# Designing a Nanobody Against a Scytalone Dehydratase-like Protein

The target is the scytalone dehydratase-like domain-containing protein from leotiomyceta.

Target sequence, numbered sequentially from its first residue: MVDYREVMGPDHMGPAAIWEAMPKQEFIDFSSSPGFLGNPRIQTQHFVGGCIKWKQTADEDIEAHHQMRVAHARYKDDECKEVEHKGHVHGWAFTRYKRVDGVWKLAGVGPDLRWYEFDYGKIFE

Starting nanobody, numbered sequentially in the same way: QVQLQESGGGLVQAGGSLRLSCAASGNTANLLLLGWYRQAPGKEREFVAAILRNGLPIYADSVKGRFTISRDNAKNTVYLQMNSLKPEDTAVYYCASFFNGYWGQGTQVTVSS

Predicted structure:
């Protein structure tokens, strides 16, 4: 089984722990806002691979990570007929699960984006 | 590679204000979500605030209304204006690139009662 750090290299401190303190509803509202993934001019596909590694970090805690690729297209207007910019990104998705009253629930998600194609930086301007 | 450097920490009296800065250098073009975590002695790291490249912010409940995050993309710098500081805001504040796994070294903020 391949350790995340062995694949990613020694310069990475792991994903930012965005899921650690963000309530579920605030995460949904932020992610779906018109300033981000809810922009009607932007279409996004997340491709999340199978779990490549997981570990139980406490009795009620599991961490897992997956390969992830994301494709974005930003269109010239909200009719989404002509692409203005495209931006793709490759990396990992980290997920955290906690057991609550005997049921495992998704407790966090965080990308660890490693390399980019095209104009990723322009997608969400 | 990306480096994040915090500045502006220090000692301040309760009720006072402090402004933190985080300068990003290196390959900064794809740093979409930048912001701040903090860690007090004996506690886990805690999310404080973050801001997208286009200026959309998000705040932890504990700092809403008191802290303001802003970003100057031309300078690759993120600011955290901290007002109405309380002793419980005492911590090391870390700048982070949330989607890329980069962290700064941290800057100490101490709020005296």
């Amino acid at each position: 089984m391949v350790d995340y750090r062995e694949v990613m290299g020694p310069d990475h401190m792991g994903p930012a722990a965005i899921w650690e303190a963000m309530p579920k509803q605030e995460f949904i509202d932020f992610s779906s806002s018109p300033g981000f993934l809810g922009n009607p001019r932007i279409q996004t596909q997340h491709f999340v691979g199978g779990c490549i590694k997981w570990k139980q970090t406490a009795d009620e805690d599991i961490e897992a990570h997956h390969q992830m690729r994301v494709a974005h297209a930003r269109y010239k207007d909200d009719e989404c007929k002509e692409v203005e910019h495209k931006g793709h990104v490759h990396g990992w998705a980290f997920t955290r699960y906690k057991r609550v009253d005997g049921v495992w629930k998704l407790a966090g998600v965080g990308p660890d984006l490693r390399w980019y194609e095209f104009d990723y930086g322009k997608i969400f301007e | 590679q990306v480096q994040l450097q915090e500045s502006g920490g220090g000692l301040v009296q309760a009720g006072g204000s402090l402004r933190l800065s985080c300068a990003a250098s290196g390959n900064t073009a794809n740093l979409l979500l930048l912001g701040w975590y903090r860690q007090a002695p004996g506690k886990e790291r805690e999310f404080v605030a973050a801001i997208l490249r286009n200026g959309l912010p998000i705040y932890a409940d504990s700092v809403k209304g008191r802290f303001t995050i802003s970003r100057d993309n031309a300078k690759n710098t993120v600011y955290l204006q901290m007002n109405s500081l309380k002793p419980e805001d005492t911590a090391v504040y870390y700048c982070a690139s949330f989607f890329n796994g980069y962290w700064g070294q941290g800057t100490q903020v101490t709020v005296s009662s």

The structures and the effects of every edit were computed, not measured in an experiment.

## 1. I58A and G101T

Step 1 made two edits to the starting nanobody, the first parent sequence. I58→A shortened a CDR2 side chain that packed against target residues M22 and F30. G101→T added a side chain in CDR3, where the glycine made only slight contact with target M13, G14, P15 and D112.

Put simply, the pair was predicted to make this binder stick to the target less tightly, so the parent sequence stayed as it was. The model gave no reliable placement for either new residue. Alanine's smaller apolar surface may have contributed, but the two effects were not separated.

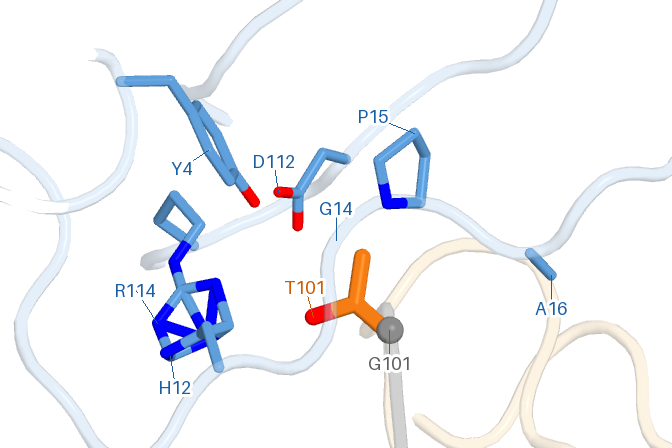
Close-up of G101→T laid onto the earlier design's pose, with the old side chain gray, the new one orange and target residues Y4, H12, G14, P15, A16, D112 and R114 blue. The close-ups each come from a single predicted structure, whose polar contacts are dashed; a bond that most other predictions lack is treated as absent in the text.

## 2. N54T

Step 2 edited CDR2 with N54→T. The asparagine side chain hydrogen-bonded to the backbone of target G35 and F124, and it also packed against target E125.

In this model, N54→T rendered the binder far less sticky toward the target, and the edit was dropped. The threonine had no dependable modelled position, so its contacts cannot be read. One plausible reason is that threonine lacks asparagine's amide group, which had served both backbone contacts.

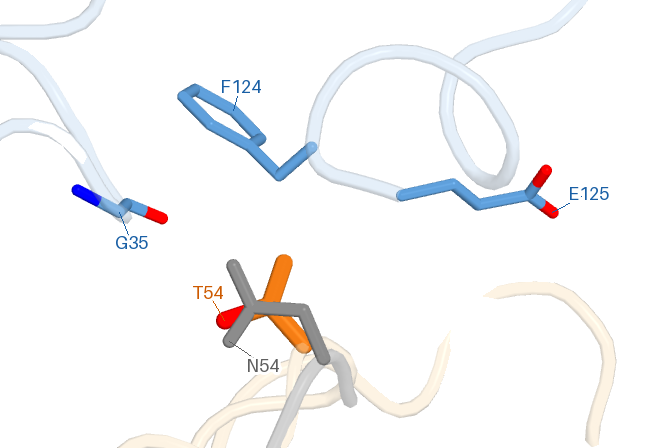
Close-up of N54→T laid onto the earlier design's pose, with target residues G35, F124 and E125.

## 3. I58L and G101N

Step 3 paired I58→L in CDR2 with G101→N in CDR3. In the parent sequence, I58 packed on target M22 and F30, while G101 only grazed M13, G14, P15 and D112.

In simulations of the complex with the target, the double variant was predicted to bind more favorably than the running best, and it became the new parent sequence. L58 packed on target E26 and F30. N101 packed on target Y4, P15 and D112 and hydrogen-bonded to D112, while the binder's R45 gained contact with target M13. Asparagine's polar side chain probably suited the site beside D112, although the gain belongs to the pair.

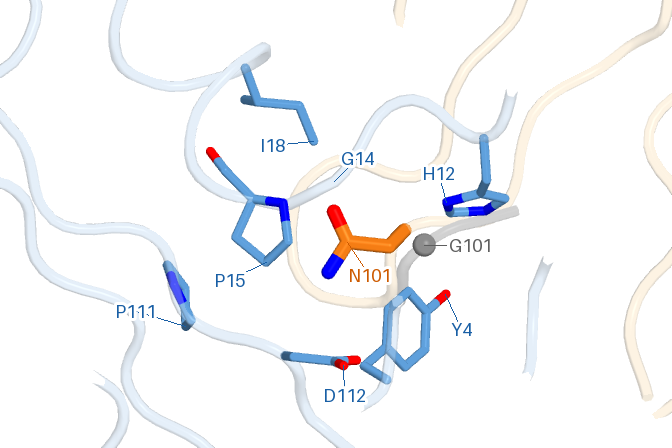
Close-up of G101→N, with target residues Y4, H12, G14, P15, I18, P111 and D112.

## 4. F98M

Step 4 replaced an aromatic CDR3 side chain with a flexible, unbranched one: F98→M. The phenylalanine packed on target I18 and M22.

Computed for F98→M: essentially unaltered predicted binding to the target, and the parent sequence was kept. M98 touched the same two target residues, and the binder's N101 gained contacts with target H12 and G14. The likely reason is that both side chains are large and apolar, so either can cover this patch.

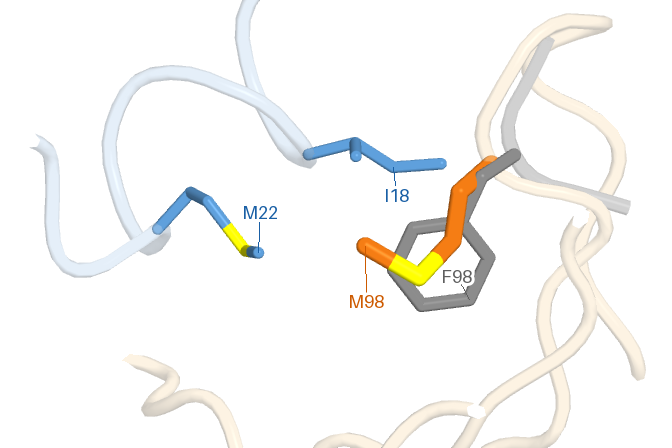
Close-up of F98→M, with target residues I18 and M22.

## 5. R53I and Y59N

Step 5 made two edits in CDR2. R53→I removed a positive charge that lay only lightly against target G121 and E125. Y59→N removed an aromatic ring that lightly touched target E26.

Put simply, the pair was predicted to leave the binder sticking to the target about as before, and it was not carried forward. I53 packed on target F124, while N59 held no lasting contact. Elsewhere, N101 gained a hydrogen bond to the backbone of target P111, but the binder's L32 lost contact with F36 and its L52 lost contact with F30. The original residues had contributed little contact, which may be why replacing both cost so little.

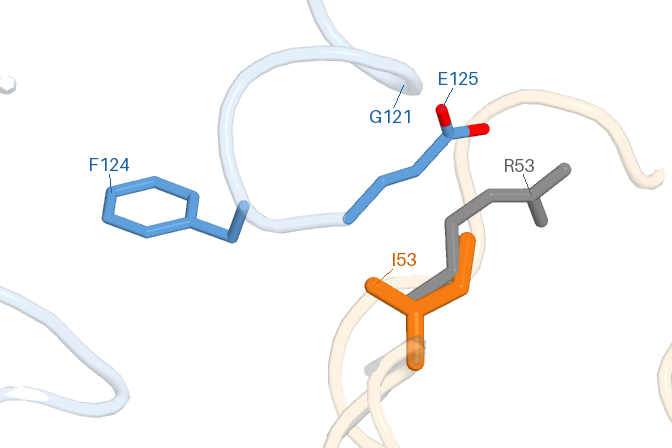
Close-up of R53→I, with target residues G121, F124 and E125.

## 6. L56N and N101T

Step 6 combined L56→N in CDR2 with N101→T in CDR3. L56 packed on target F30 and G35. N101 packed on target Y4, P15 and D112 and hydrogen-bonded to D112.

In this model, the two edits rendered the binder less sticky toward the target, and the parent sequence stood. N56 touched F30, S33 and G35 only lightly. T101 stayed well engaged, with hydrogen bonds to Y4 and D112 and packing on P15, I18 and D112. The weakened apolar contact at position 56 is a plausible cause, but neither edit was tested alone.

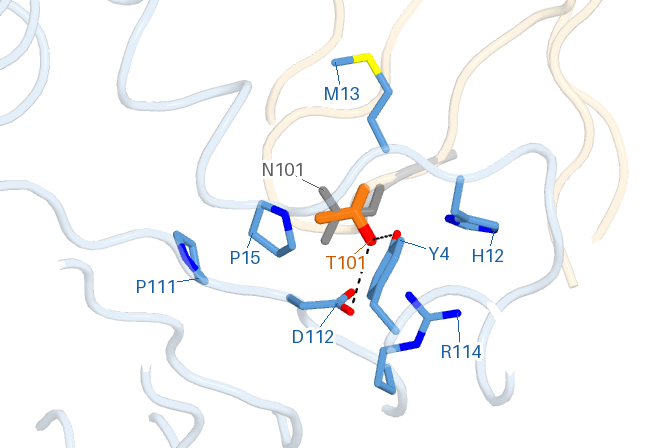
Close-up of N101→T, with target residues Y4, H12, M13, P15, P111, D112 and R114.

## 7. L52Q

Step 7 put a polar side chain in the middle of CDR2 with L52→Q. The leucine packed on target F30 and F36.

In simulations of the complex with the target, the L52→Q variant was predicted to bind far less favorably than the running best, and it was rejected. Q52 still packed on F30 and gained hydrogen bonds to the F30 backbone and to S33, but it lost F36. Nearby, N54 lost its hydrogen bond to the G35 backbone, L32 lost Y120 and F47 lost M22. The likely lesson is that new hydrogen bonds did not repay placing a polar group among aromatic residues.

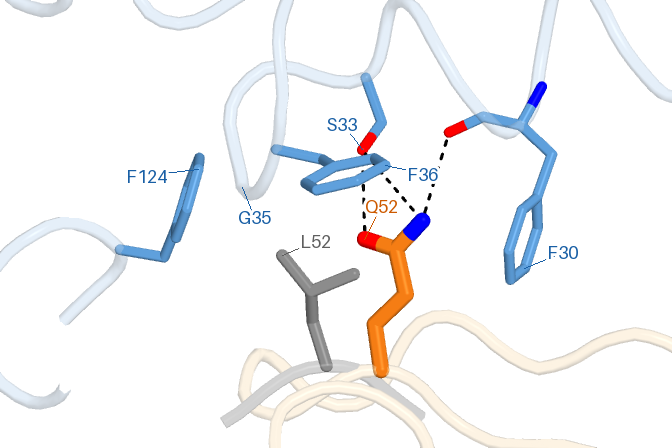
Close-up of L52→Q, with target residues F30, S33, G35, F36 and F124.

## 8. L33I and L52F

Step 8 made two apolar-for-apolar edits: L33→I in CDR1 and L52→F in CDR2. L33 packed on target F30, and L52 packed on F30 and F36.

Computed for L33→I with L52→F: far weaker predicted binding to the target, so the parent sequence remained. I33 kept F30, and F52 even added G35 to its contacts. However, N54 lost its hydrogen bond to the F124 backbone and its packing on E125, and R45 lost M13. The bulkier phenylalanine may have disturbed its neighbors, though the pair does not show which edit was responsible.

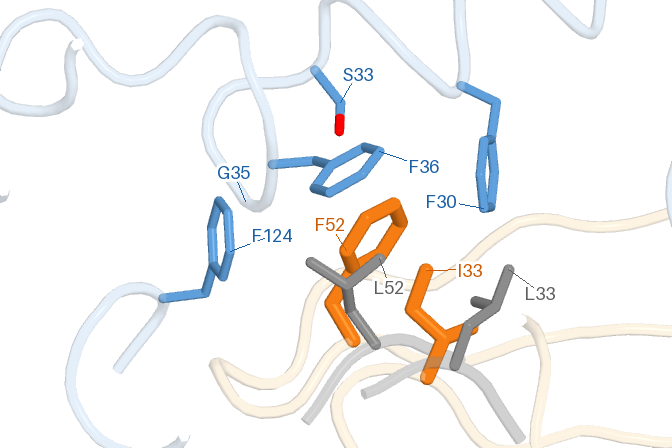
Close-up of L52→F and L33→I, with target residues F30, S33, G35, F36 and F124.

## 9. N54V

Step 9 returned to CDR2 with N54→V. The asparagine side chain still hydrogen-bonded to the backbone of target G35 and F124 and packed on E125.

Put simply, N54→V was predicted to make this binder stick to the target far less tightly, and it was discarded. The model again gave no trustworthy position for the new residue. Valine has no side-chain group that can form hydrogen bonds, so loss of the asparagine's polar contacts is a reasonable inference.

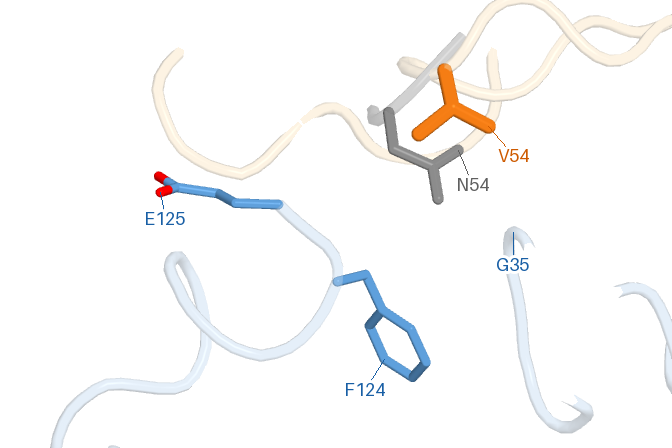
Close-up of N54→V, with target residues G35, F124 and E125.

## 10. L32V and N100Y

Step 10 trimmed a CDR1 side chain with L32→V and enlarged a CDR3 one with N100→Y. L32 packed on target F36, Y120 and F124, while N100 hydrogen-bonded to target Y116.

In this model, the pair rendered the binder less sticky toward the target, and neither edit was kept. V32 retained Y120 and F124 but lost F36. Y100 packed on L113 and Y120 in place of the hydrogen bond to Y116, and R53 gained a salt bridge with E125. These mixed contact changes do not clearly explain the result.

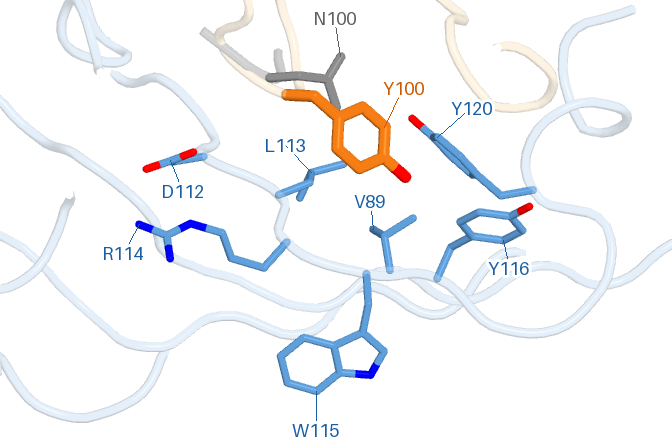
Close-up of N100→Y, with target residues V89, D112, L113, R114, W115, Y116 and Y120.

## 11. L32V and F98M

Step 11 joined L32→V in CDR1 to F98→M in CDR3. L32 packed on target F36, Y120 and F124, and F98 packed on I18 and M22.

In simulations of the complex with the target, the double variant was predicted to bind more favorably than the running best, and it became the parent sequence. V32 kept Y120 and F124, and M98 packed on A16 and I18. R53 and N101 gained hydrogen bonds to the backbones of G121 and P111, respectively. In exchange, N54 lost its hydrogen bond to the F124 backbone and W103 lost H12. F98→M alone had made little difference, so the gain may depend on L32→V or on the combination; the contacts do not settle which.

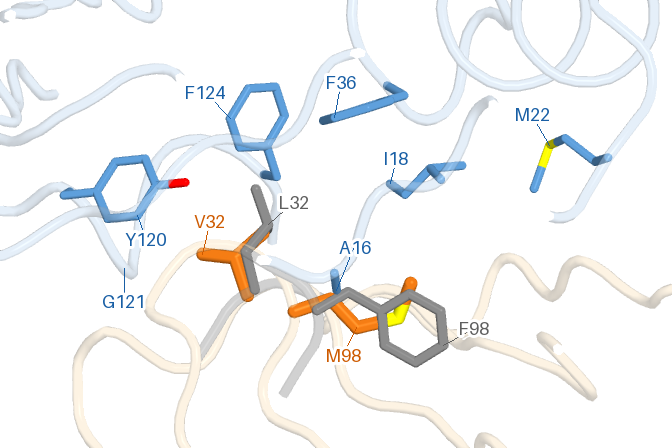
Close-up of L32→V and F98→M, with target residues A16, I18, M22, F36, Y120, G121 and F124.

## 12. M98I

Step 12 changed the same CDR3 position again, with M98→I. The methionine packed on target A16 and I18.

Computed for M98→I: tighter predicted binding to the target, and the edit was carried forward. I98 packed on I18, W19 and M22. Around it, L33 gained F27, Y37 gained A21, and F47 exchanged A21 for P23; L52 lost F30, and R53 lost its hydrogen bond to the G121 backbone. Isoleucine's compact apolar side chain probably suited this patch well.

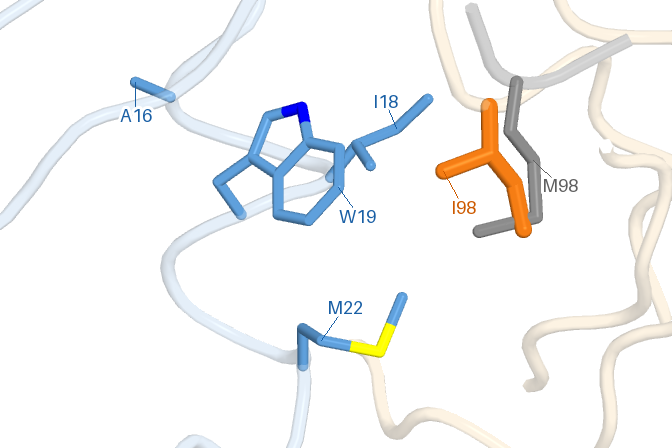
Close-up of M98→I, with target residues A16, I18, W19 and M22.

## 13. L33V and Y102K

Step 13 paired L33→V in CDR1 with Y102→K in CDR3. L33 packed on target F27 and F30, and Y102 packed on D11 and H12.

Put simply, the pair was predicted to make this binder stick to the target far less tightly, and the parent sequence was retained. Neither V33 nor K102 held a stable contact. L52 regained F30, L58 gained M22 and K64 formed a salt bridge with E26, but Y37 lost its hydrogen bond to the I18 backbone and its A21 contact, and F47 lost M22. Valine's smaller size may have left L33's place underfilled, but the pair does not apportion the loss.

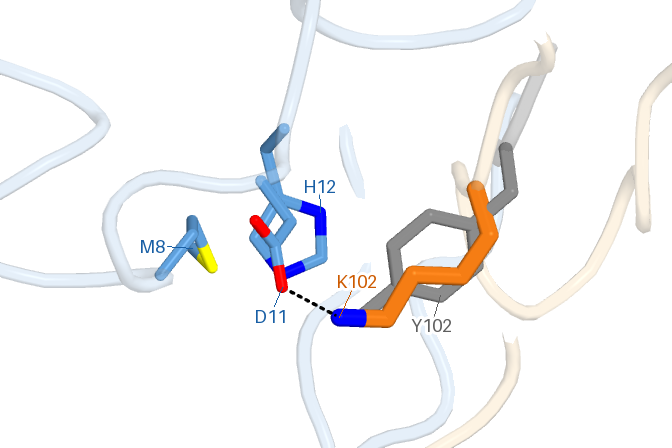
Close-up of Y102→K, with target residues M8, D11 and H12.

## 14. N30G and R53K

Step 14 removed a CDR1 side chain with N30→G and swapped one positive CDR2 residue for another with R53→K. N30 packed on target Y116 and Y120 and hydrogen-bonded to the G121 backbone. R53 packed on G121 and E125 and formed a salt bridge with E125.

In this model, the two edits rendered the binder about as sticky toward the target as before, so the parent sequence was unchanged. G30 only brushed Y116 and Y120. K53 packed on G121 and hydrogen-bonded to its backbone, but the E125 salt bridge was gone. N27 and A29 gained contacts with Y116, and N100 exchanged its packing on L113 for a hydrogen bond to that residue's backbone. These replacement contacts may have offset the losses.

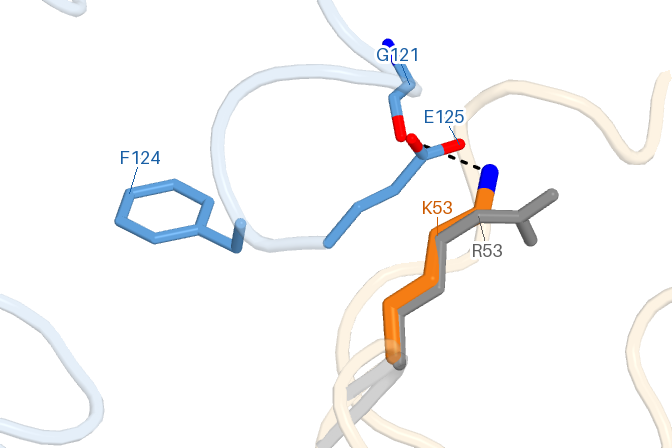
Close-up of R53→K, with target residues G121, F124 and E125.

## 15. L58R

Step 15 introduced a long, charged side chain in CDR2 with L58→R. The leucine packed on target E26, F27 and F30.

In simulations of the complex with the target, the L58→R variant was predicted to bind far less favorably than the running best, and it was rejected. R58 had no reliably modelled placement. Although E26 is negatively charged, the cost of putting a charge beside two phenylalanines probably outweighed any attraction.

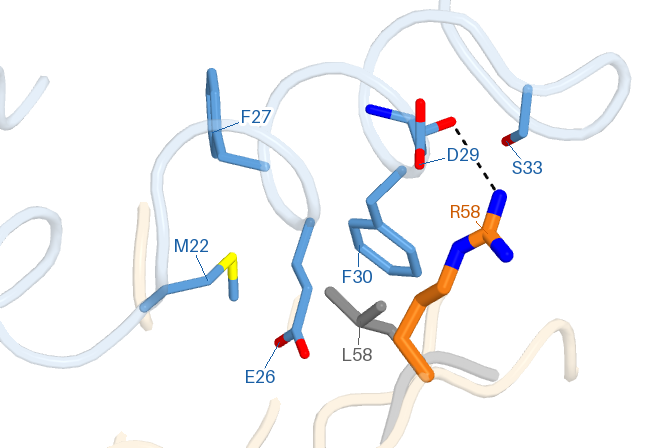
Close-up of L58→R, with target residues M22, E26, F27, D29, F30 and S33.

## 16. L33V

Step 16 tested L33→V by itself in CDR1. The leucine packed on target F27 and F30.

Computed for L33→V: weaker predicted binding to the target, and leucine was kept. V33 held no stable contact. L52 gained F30, L58 gained M22 and N54 gained a hydrogen bond to the F124 backbone, but Y37 lost A21 and both its packing on I18 and its hydrogen bond to the I18 backbone. Valine is probably too short here. Since the earlier pairing with Y102→K fared worse still, that second edit probably added to the damage.

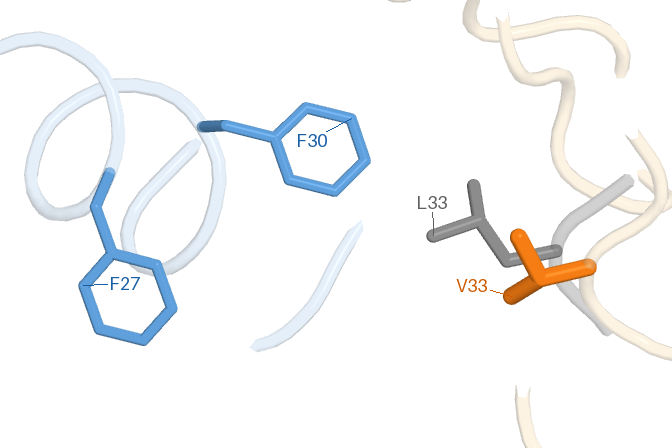
Close-up of L33→V, with target residues F27 and F30.

## 17. V32R and Y102W

Step 17 placed a positive charge in CDR1 with V32→R and a larger aromatic residue in CDR3 with Y102→W. V32 packed on target Y120 and F124, and Y102 packed on D11 and H12.

Put simply, the pair was predicted to make this binder stick to the target far less tightly, and it was not adopted. Neither new residue had a dependable modelled position. Arginine's charge was probably a poor match for V32's apolar contacts, but the effect of Y102→W remains unknown.

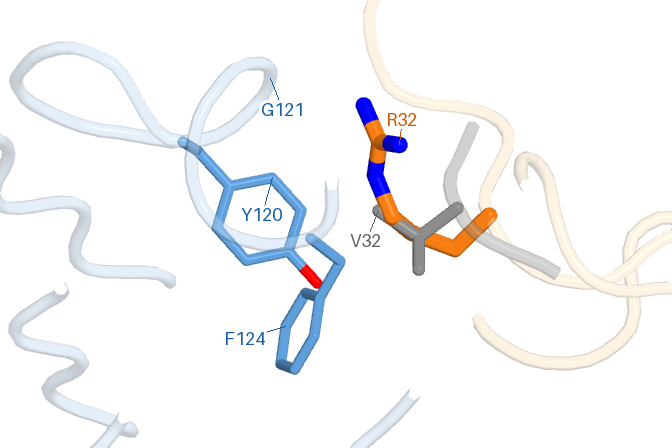
Close-up of V32→R, with target residues Y120, G121 and F124.

## 18. L52S

Step 18 cut down a central CDR2 side chain with L52→S. The leucine packed on target F36 and F124.

In this model, L52→S rendered the binder far less sticky toward the target, and the parent sequence was kept. The serine could not be placed with confidence. It is small and polar, so it probably could not replace leucine's apolar packing.

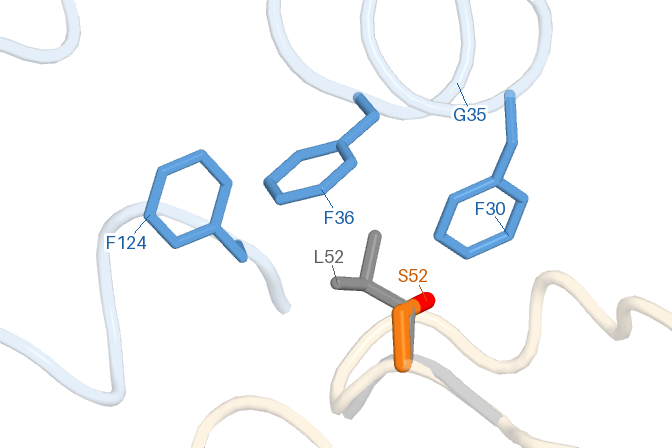
Close-up of L52→S laid onto the earlier design's pose, with target residues F30, G35, F36 and F124.

## What this target wants from a binder

The overall best was the design reached in step 12. It differs from the starting nanobody by L32→V, I58→L, F98→I and G101→N, and its predicted binding was far better.

Final sequence: QVQLQESGGGLVQAGGSLRLSCAASGNTANLVLLGWYRQAPGKEREFVAAILRNGLPLYADSVKGRFTISRDNAKNTVYLQMNSLKPEDTAVYYCASIFNNYWGQGTQVTVSS

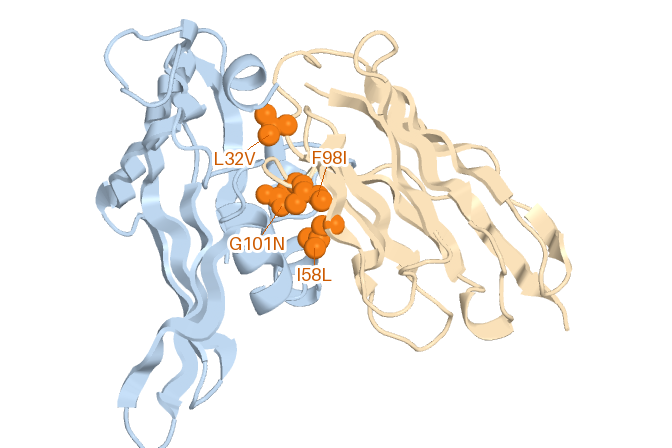
The whole final complex, with the target pale blue, the binder pale orange and the side chains that differ from the start shown as orange spheres.

The predictions favor an apolar center built from CDR1, CDR2 and CDR3. Position 52 wants leucine: glutamine and serine each failed badly alone, as did phenylalanine when paired with L33→I. Position 33 also favors leucine over the shorter valine. Position 58 suits leucine, though its gain came together with G101→N; arginine there was strongly disfavored. At position 98, methionine roughly matched phenylalanine, and isoleucine then improved on methionine. Valine at position 32 is compatible with the best design, but its own contribution was never isolated.

Polar groups matter at particular places. N54 should be kept, since both threonine and valine were predicted to be far worse, probably because the asparagine side chain reaches the target's backbone. N101 is promising beside D112, but every edit at that position was made alongside another. Y102 is best left alone for now: lysine probably hurt, and tryptophan was tested only with a disruptive partner.

Positions 30, 53 and 59 looked more forgiving, although only in paired edits. F99 and W103 make many predicted contacts in the final design but were never varied, so their importance remains an inference. Overall, the predictions favor well-fitted apolar side chains against the target's F27, F30, F36 and F124, with N54 preserved beside them. They advise against putting charge or extra polarity into that center, and against assuming that a new hydrogen bond will pay for lost apolar packing.